Mutating a minibinder against a NifU N-terminal domain protein

The binder covers a patch of helices and adjoining loops, where aromatic and aliphatic side chains lie among charged ones. This surface belongs to the target, the NIF system FeS cluster assembly NifU N-terminal domain-containing protein.

Target sequence: MGEYTDKAKDHFMNPRNVGKVDDPDGMADVSSMACGDALKLTFRVDEHERIIDAKCEVAGCVSSIASASALTEIIKGLTIEEAMNITDRHIADYLGGLPPGKTHASAMSQEALEKAIEWYKKAFSL

Starting minibinder, 65 residues: SMFMEAKAKIQNILTGNDDFDVAKREVKKLEPEYEVDMILMVLKELKNENAGDEEMVKKIMYVVS

Predicted structure:
């Protein structure tokens, strides 16, 4: 039971939405001192606050890469309000679960989402 | 480094074997010696470096524990 699922391996091997969204509406940089992983999330919304593009750049291990890939797939098409409800559990479950000891990967991705939404809200308010 | 050691071994397996079942068996023999995460990271790096071996590496990645 400490194995990666086929879906997690696929997202690791063929990560979705790799890169940077130009002139993003939301953006976050997060890193983990514990494992040295780093994640940059950028996204753009439409006039209805629906996320129409989302990309990640990841420096990390198997679980970090797979989680970031999953995150970008989960949030595309969601409104900001809907995206605010995405948890680390949702990200892990999208991949069919993560091995024990790898839950920090989905938590880091959720942190990036949370911070990118905060960035968006601050820019929007101003 | 342990990553470079694993990379050399896996690269030799892939270049020395054109039969998927043989390459798969040889890579899986490394699982007691190296963590699954390291084997997967090596395979991804080799995939990115060796376009000609793409399908073999891809198939092996899906069967690593």
């Amino acid at each position: 039971m400490g194995e990666y699922t086929d879906k997690a391996k696929d997202h690791f091997m063929n990560p979705r939405n790799v890169g940077k969204v130009d002139d993003p509406d939301g953006m976050a940089d997060v890193s983990s001192m514990a494992c040295g992983d780093a994640l940059k999330l950028t996204f753009r919304v439409d006039e209805h606050e629906r996320i129409i593009d989302a990309k990640c750049e990841v420096a990390g291990c198997v679980s970090s890469i797979a989680s970031a890939s999953a995150l970008t797939e989960i949030i595309k098409g969601l409104t900001i309000e809907e995206a605010m409800n995405i948890t680390d559990r949702h990200i892990a479950d999208y991949l069919g679960g993560l091995p024990p000891g790898k839950t920090h990967a989905s938590a880091m991705s959720q942190e990036a989402l949370e911070k990118a939404i905060e960035w968006y809200k601050k820019a929007f308010s101003l | 480094s342990m990553f470079m050691e694993a990379k050399a071994k896996i690269q030799n397996i892939l270049t020395g074997n054109d039969d998927f079942d043989v390459a798969k068996r040889e890579v899986k023999k490394l699982e007691p010696e190296y963590e699954v995460d390291m084997i997967l990271m090596v395979l991804k790096e080799l995939k990115n470096e060796n376009a000609g071996d793409e399908e073999m590496v891809k198939k092996i990645m899906y069967v690593v524990s």

All structures and binding outcomes here are a model's in silico predictions, not measurements. Every mutation is in the binder, and each mutant is built from and compared with the reference, the best design so far.

Problem 1. Lys44 sits in binder helix 3. What follows from changing Lys44 to Glu?

Solution. The mutant is predicted to bind far more weakly. Lys44 rests against target Phe12 and hydrogen-bonds to its backbone, whereas the mutant has no reliable placement. Glutamate cannot donate a hydrogen bond to a backbone carbonyl, and its charge may suit this spot poorly.

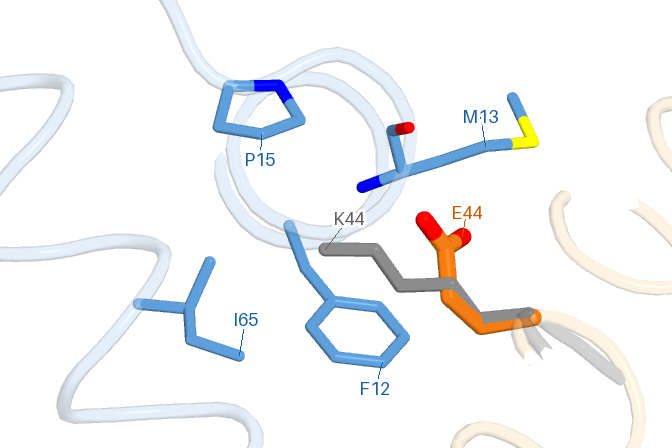
Lys44 to Glu near target Phe12, Met13, Pro15 and Ile65, with the old side chain gray, the new one orange and target residues blue. Dashes in these pictures mark polar contacts in a single prediction; only those that persist from model to model count as bonds in the text.

Problem 2. How do Leu40 to Trp, Met41 to Tyr and Lys47 to Met, all in helix 3, fare together?

Solution. They underperform badly in silico. In the reference, Leu40 touches target Tyr4, Phe12 and Val62, Met41 meets target Phe12, and Lys47 meets target Met13. Two bulky rings may overcrowd this face, but no dependable complex is available to confirm that.

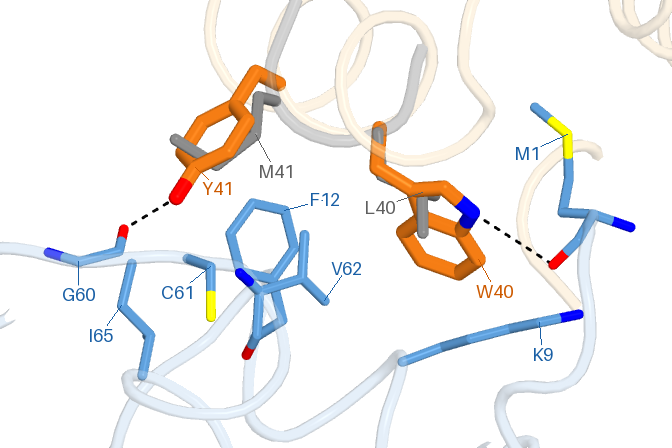
Met41 to Tyr and Leu40 to Trp, with target Phe12, Val62 and Ile65.

Problem 3. What about Asp37 to Leu, Met41 to Val and Lys44 to Glu, along the same helix?

Solution. Predicted binding is much weaker, and the docking is uncertain. Leucine cannot keep Asp37's hydrogen bond to target Tyr4 or its salt bridge to target Lys102. However, Glu44 alone already produces a large drop, so the cost of the other mutations is unknown.

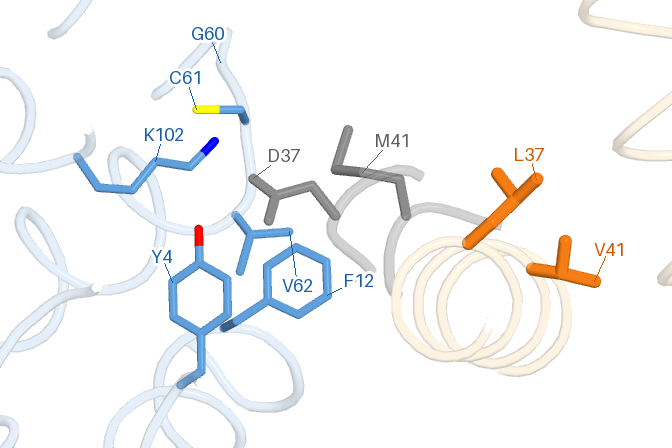
Asp37 to Leu and Met41 to Val, with target Tyr4, Phe12 and Lys102.

Problem 4. What does Leu40 to Thr do by itself?

Solution. It sharply weakens predicted binding, leaving no trustworthy pose. Threonine is shorter and more polar than leucine, and probably cannot fill the hydrophobic space among target Tyr4, Phe12 and Val62.

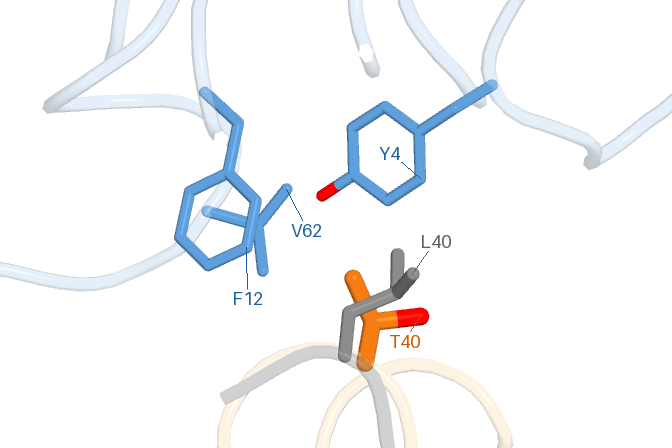
Leu40 to Thr, with target Tyr4, Phe12 and Val62.

Problem 5. How does Lys44 to Asp compare with the reference?

Solution. It underperforms in silico, though less severely than glutamate. The model again cannot place the binder with confidence. Together, the two acids suggest that negative charge is unwelcome beside target Phe12.

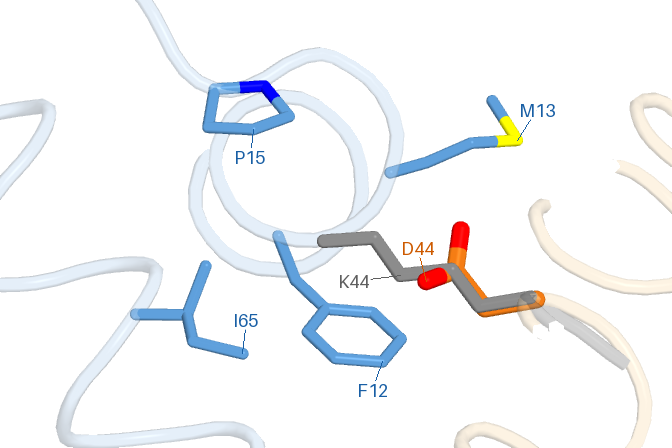
Lys44 to Asp, with target Phe12, Met13 and Pro15.

Problem 6. Suppose Asp37 to Phe and Lys44 to Glu accompany Tyr62 to Phe in helix 4. What happens?

Solution. The mutant is predicted to bind more weakly. Tyr62 lies against target Lys9 and Asp10, and removing its hydroxyl should cost the hydrogen bond to the latter. Phe37 also cannot form a salt bridge. With the pose unresolved, contacts do not explain why the drop is smaller than for Glu44 alone.

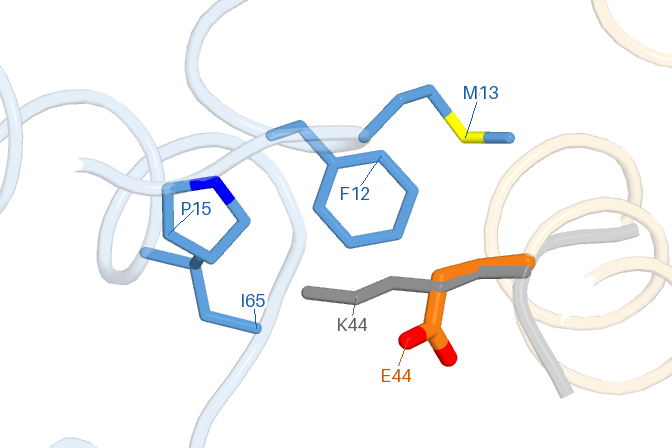
Lys44 to Glu, with target Phe12, Met13 and Ile65.

Problem 7. What is the effect of Val64 to Leu, at the end of helix 4?

Solution. Computed binding falls steeply. Val64 hydrogen-bonds to target Lys9 through its backbone, which leucine could also do. That contact therefore explains neither the decline nor the lack of a credible complex.

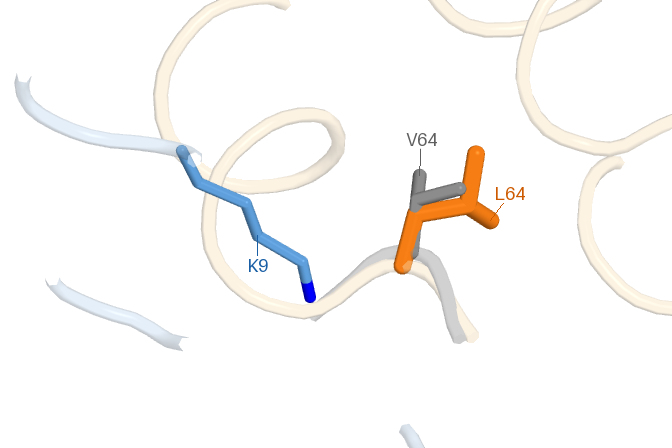
Val64 to Leu, with target Lys9.

Problem 8. The binder ends in a loop residue. How does changing it, Ser65 to Met, turn out?

Solution. This mutant underperforms in silico and has no well-defined pose. Ser65 only grazes target Glu3 and Lys9, and a long nonpolar side chain may be a poor match for that charged edge.

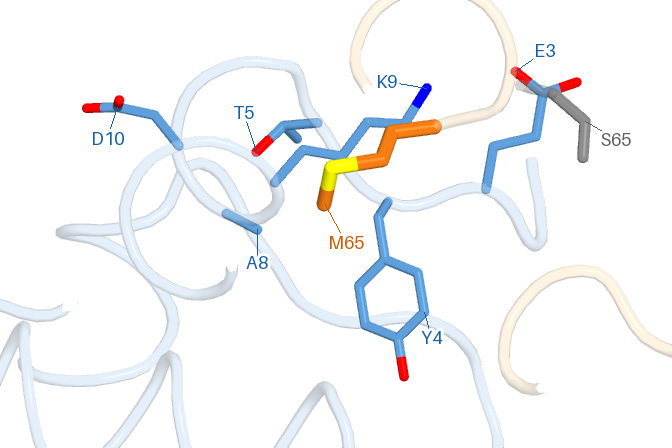
Ser65 to Met, with target Glu3, Lys9 and Asp10.

Problem 9. What comes of combining Lys28 to Leu in helix 2, Tyr34 to Phe in a loop, and Lys44 to Arg?

Solution. Weaker binding is predicted, with the binder's position in doubt. Neither Lys28 nor Tyr34 has a lasting target contact. It is tempting to blame Arg44, but mutations outside the interface can affect the binder's own fold, and these three are not separated.

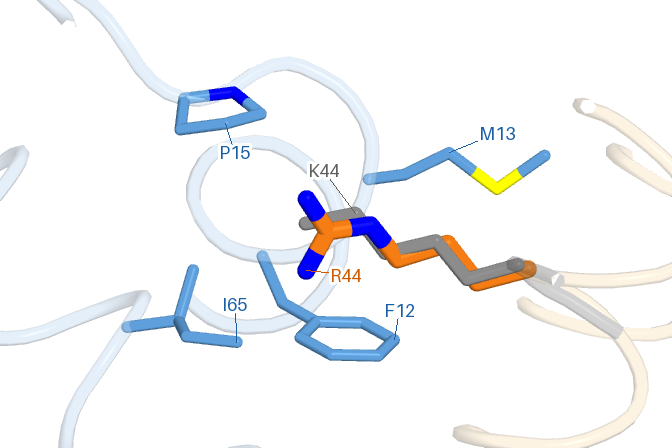
Lys44 to Arg, with target Phe12, Met13 and Ile65.

Problem 10. How do Asp37 to Asn, Met41 to Leu and Ser65 to Met perform?

Solution. They underperform by a wide margin in silico, and no convincing pose emerges. Met65 is already unfavorable alone. The further loss may come from neutralizing the partner of target Lys102, from reshaping the contact with target Phe12, or from both.

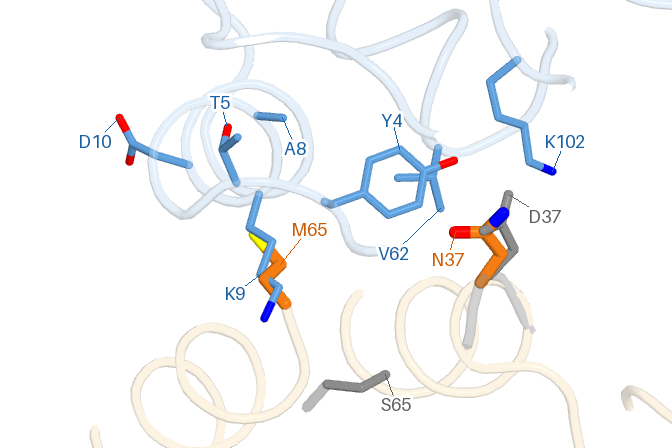
Ser65 to Met and Asp37 to Asn, with target Tyr4, Lys9 and Lys102.

Problem 11. What follows from Lys44 to Tyr?

Solution. The mutant is predicted to bind far more tightly and becomes the reference. Tyr44 gives up the hydrogen bond to the target backbone but lies against target Phe12, Met13 and Pro15, suggesting that covering this nonpolar patch matters more.

The binder also shifts. Its Glu31 now hydrogen-bonds to the backbone of target Met1, which binder Val36 and Leu40 also reach. Meanwhile, binder Met61 leaves target Phe12, and binder Tyr62 leaves target Lys9. Some of the gain may come from this rearrangement.

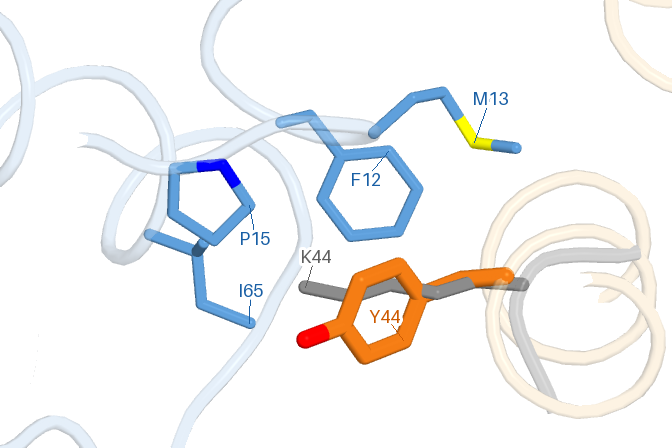
Lys44 to Tyr, with target Phe12, Met13 and Pro15.

Problem 12. With Tyr44 carried forward, what does Val36 to Lys in helix 3 do?

Solution. It weakens predicted binding. Val36 nestles against target Met1 and Tyr4, whereas lysine only brushes the target's first three residues. Binder Glu31 also loses its hydrogen bond. Tyr44 gains contact with target Ile65, apparently too little to offset the looser hold on the target's N-terminus.

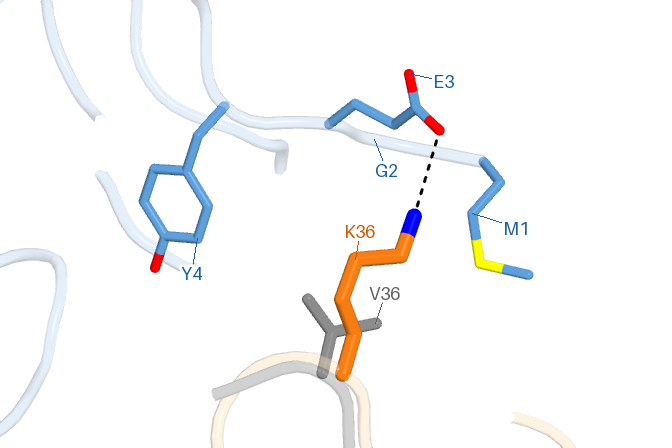
Val36 to Lys, with target Met1, Gly2, Glu3 and Tyr4.

Problem 13. What results from Glu31 to Arg in helix 2, together with Asp37 to Val and Lys47 to Gly?

Solution. The mutant greatly underperforms in silico. In the reference, these three residues hydrogen-bond to target Met1, Tyr4 and Asn14, respectively. The mutant docks differently, with Val37 against target Ile86 and neither Arg31 nor Gly47 consistently engaged. Losing several polar anchors, including the salt bridge, plausibly unseats it.

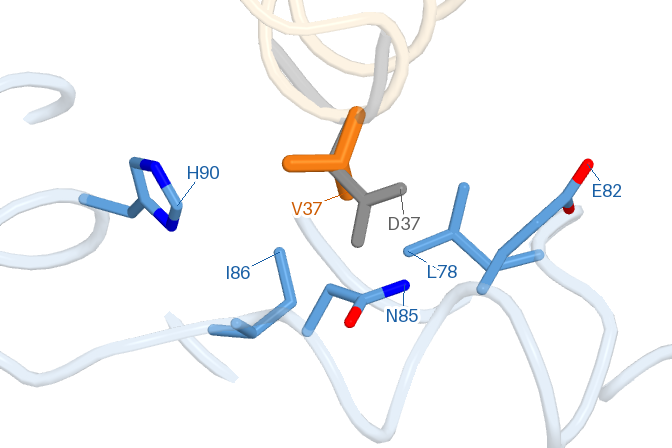
Asp37 to Val, with target Glu82, Asn85 and Ile86.

Problem 14. How does the binder respond to Val36 to Ile, Leu40 to Val and Met41 to Trp?

Solution. It is expected to bind much more weakly. The original residues together cover target Met1, Tyr4, Phe12 and Val62. Their replacements are also hydrophobic, yet yield no reliable complex, so side-chain size and shape probably matter here.

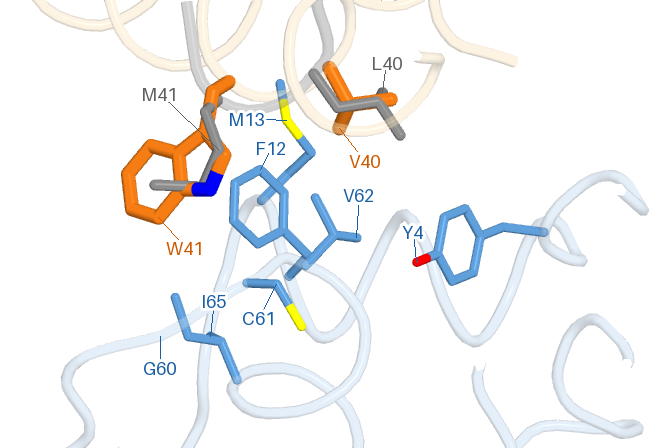
Leu40 to Val and Met41 to Trp, with target Tyr4, Phe12 and Val62.

Problem 15. What is the effect of Lys58 to Glu in helix 4?

Solution. Predicted binding is essentially unchanged, and the reference keeps Lys58. Neither side chain makes persistent contact with the target, which may be why the charge reversal is tolerated.

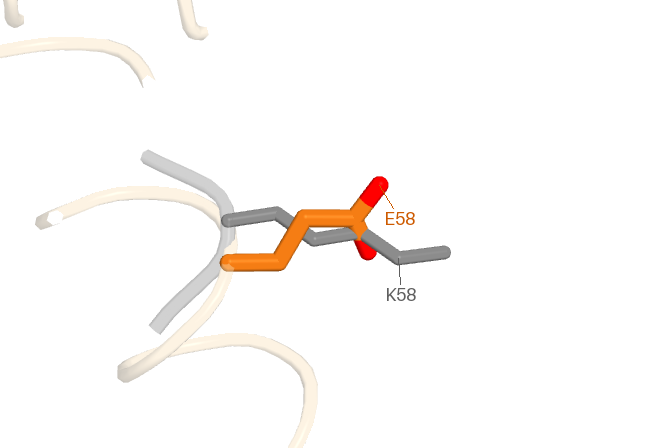
Lys58 to Glu, with no target residue near enough to draw.

Problem 16. How do Lys29 to Ser, Tyr34 to Phe and Tyr44 to Arg fare together?

Solution. The mutant outperforms the reference in silico, and all three mutations are carried forward. Arg44 stays against target Phe12 and Met13 and trades target Pro15 for Ile65, perhaps using its long chain and flat end much as tyrosine uses its ring. Binder positions 29 and 34 have no stable target contact before or after.

No single mutation can take the credit. The mutant in Problem 9 also has Phe34 and Arg44, differing from this one only at positions 28 and 29. Those positions evidently matter, in a way the contacts do not explain.

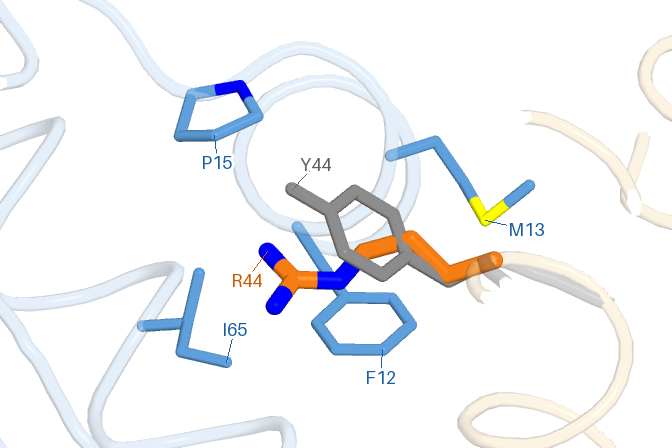
Tyr44 to Arg, with target Phe12, Met13, Pro15 and Ile65.

Problem 17. What happens with Leu40 to Ile, Lys47 to Arg and Ile60 to Pro?

Solution. Far weaker binding is predicted, without a settled pose. Ile60 only skims target Met13, but proline there could break helix 4. Isoleucine may also disturb Leu40's central packing, and arginine may alter Lys47's hydrogen bond to target Asn14.

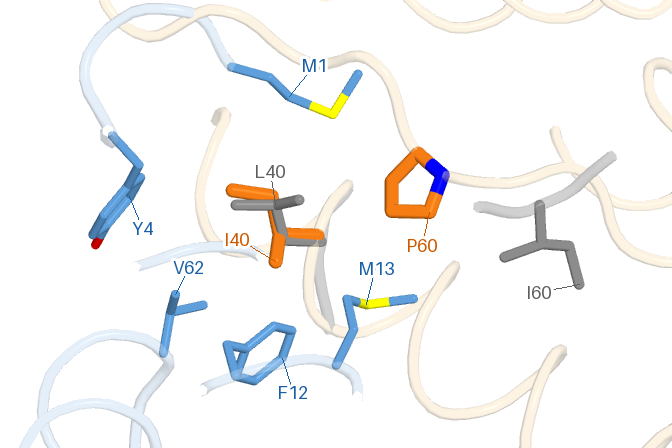
Leu40 to Ile and Ile60 to Pro, with target Tyr4, Phe12, Met13 and Val62.

The best design is the mutant from Problem 16, which differs from the start by Lys29 to Ser, Tyr34 to Phe and Lys44 to Arg. It is predicted to bind far more tightly than the start, through a confidently modelled interface.

Final sequence: SMFMEAKAKIQNILTGNDDFDVAKREVKSLEPEFEVDMILMVLRELKNENAGDEEMVKKIMYVVS

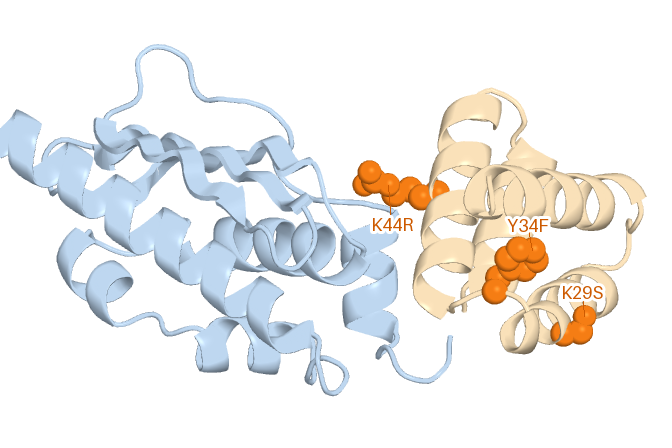
The whole final complex, with the target pale blue, the binder pale orange and side chains that differ from the start as orange spheres.

The predictions favor a binder whose helix 3 lays moderately sized nonpolar side chains, Val36, Leu40 and Met41, across target Met1, Tyr4, Phe12 and Val62. At binder position 44 they favor broad packing against target Phe12 and Met13, supplied by tyrosine, or by arginine alongside Ser29 and Phe34.

Around this core, the favored design keeps its polar links: binder Asp37 to target Tyr4 and Lys102, binder Glu31 to the backbone of target Met1, binder Lys47 to target Asn14, and the backbone of binder Val64 to target Lys9. Binder Met61 and Val64 help cover target Met13.

Single mutants argue against an acid at binder position 44, threonine at 40, lysine at 36, leucine at 64 and methionine at 65. With less certainty, because they appear only in combinations, the predictions also disfavor large rings at 40 and 41, removing the charge at 37, and proline within helix 4.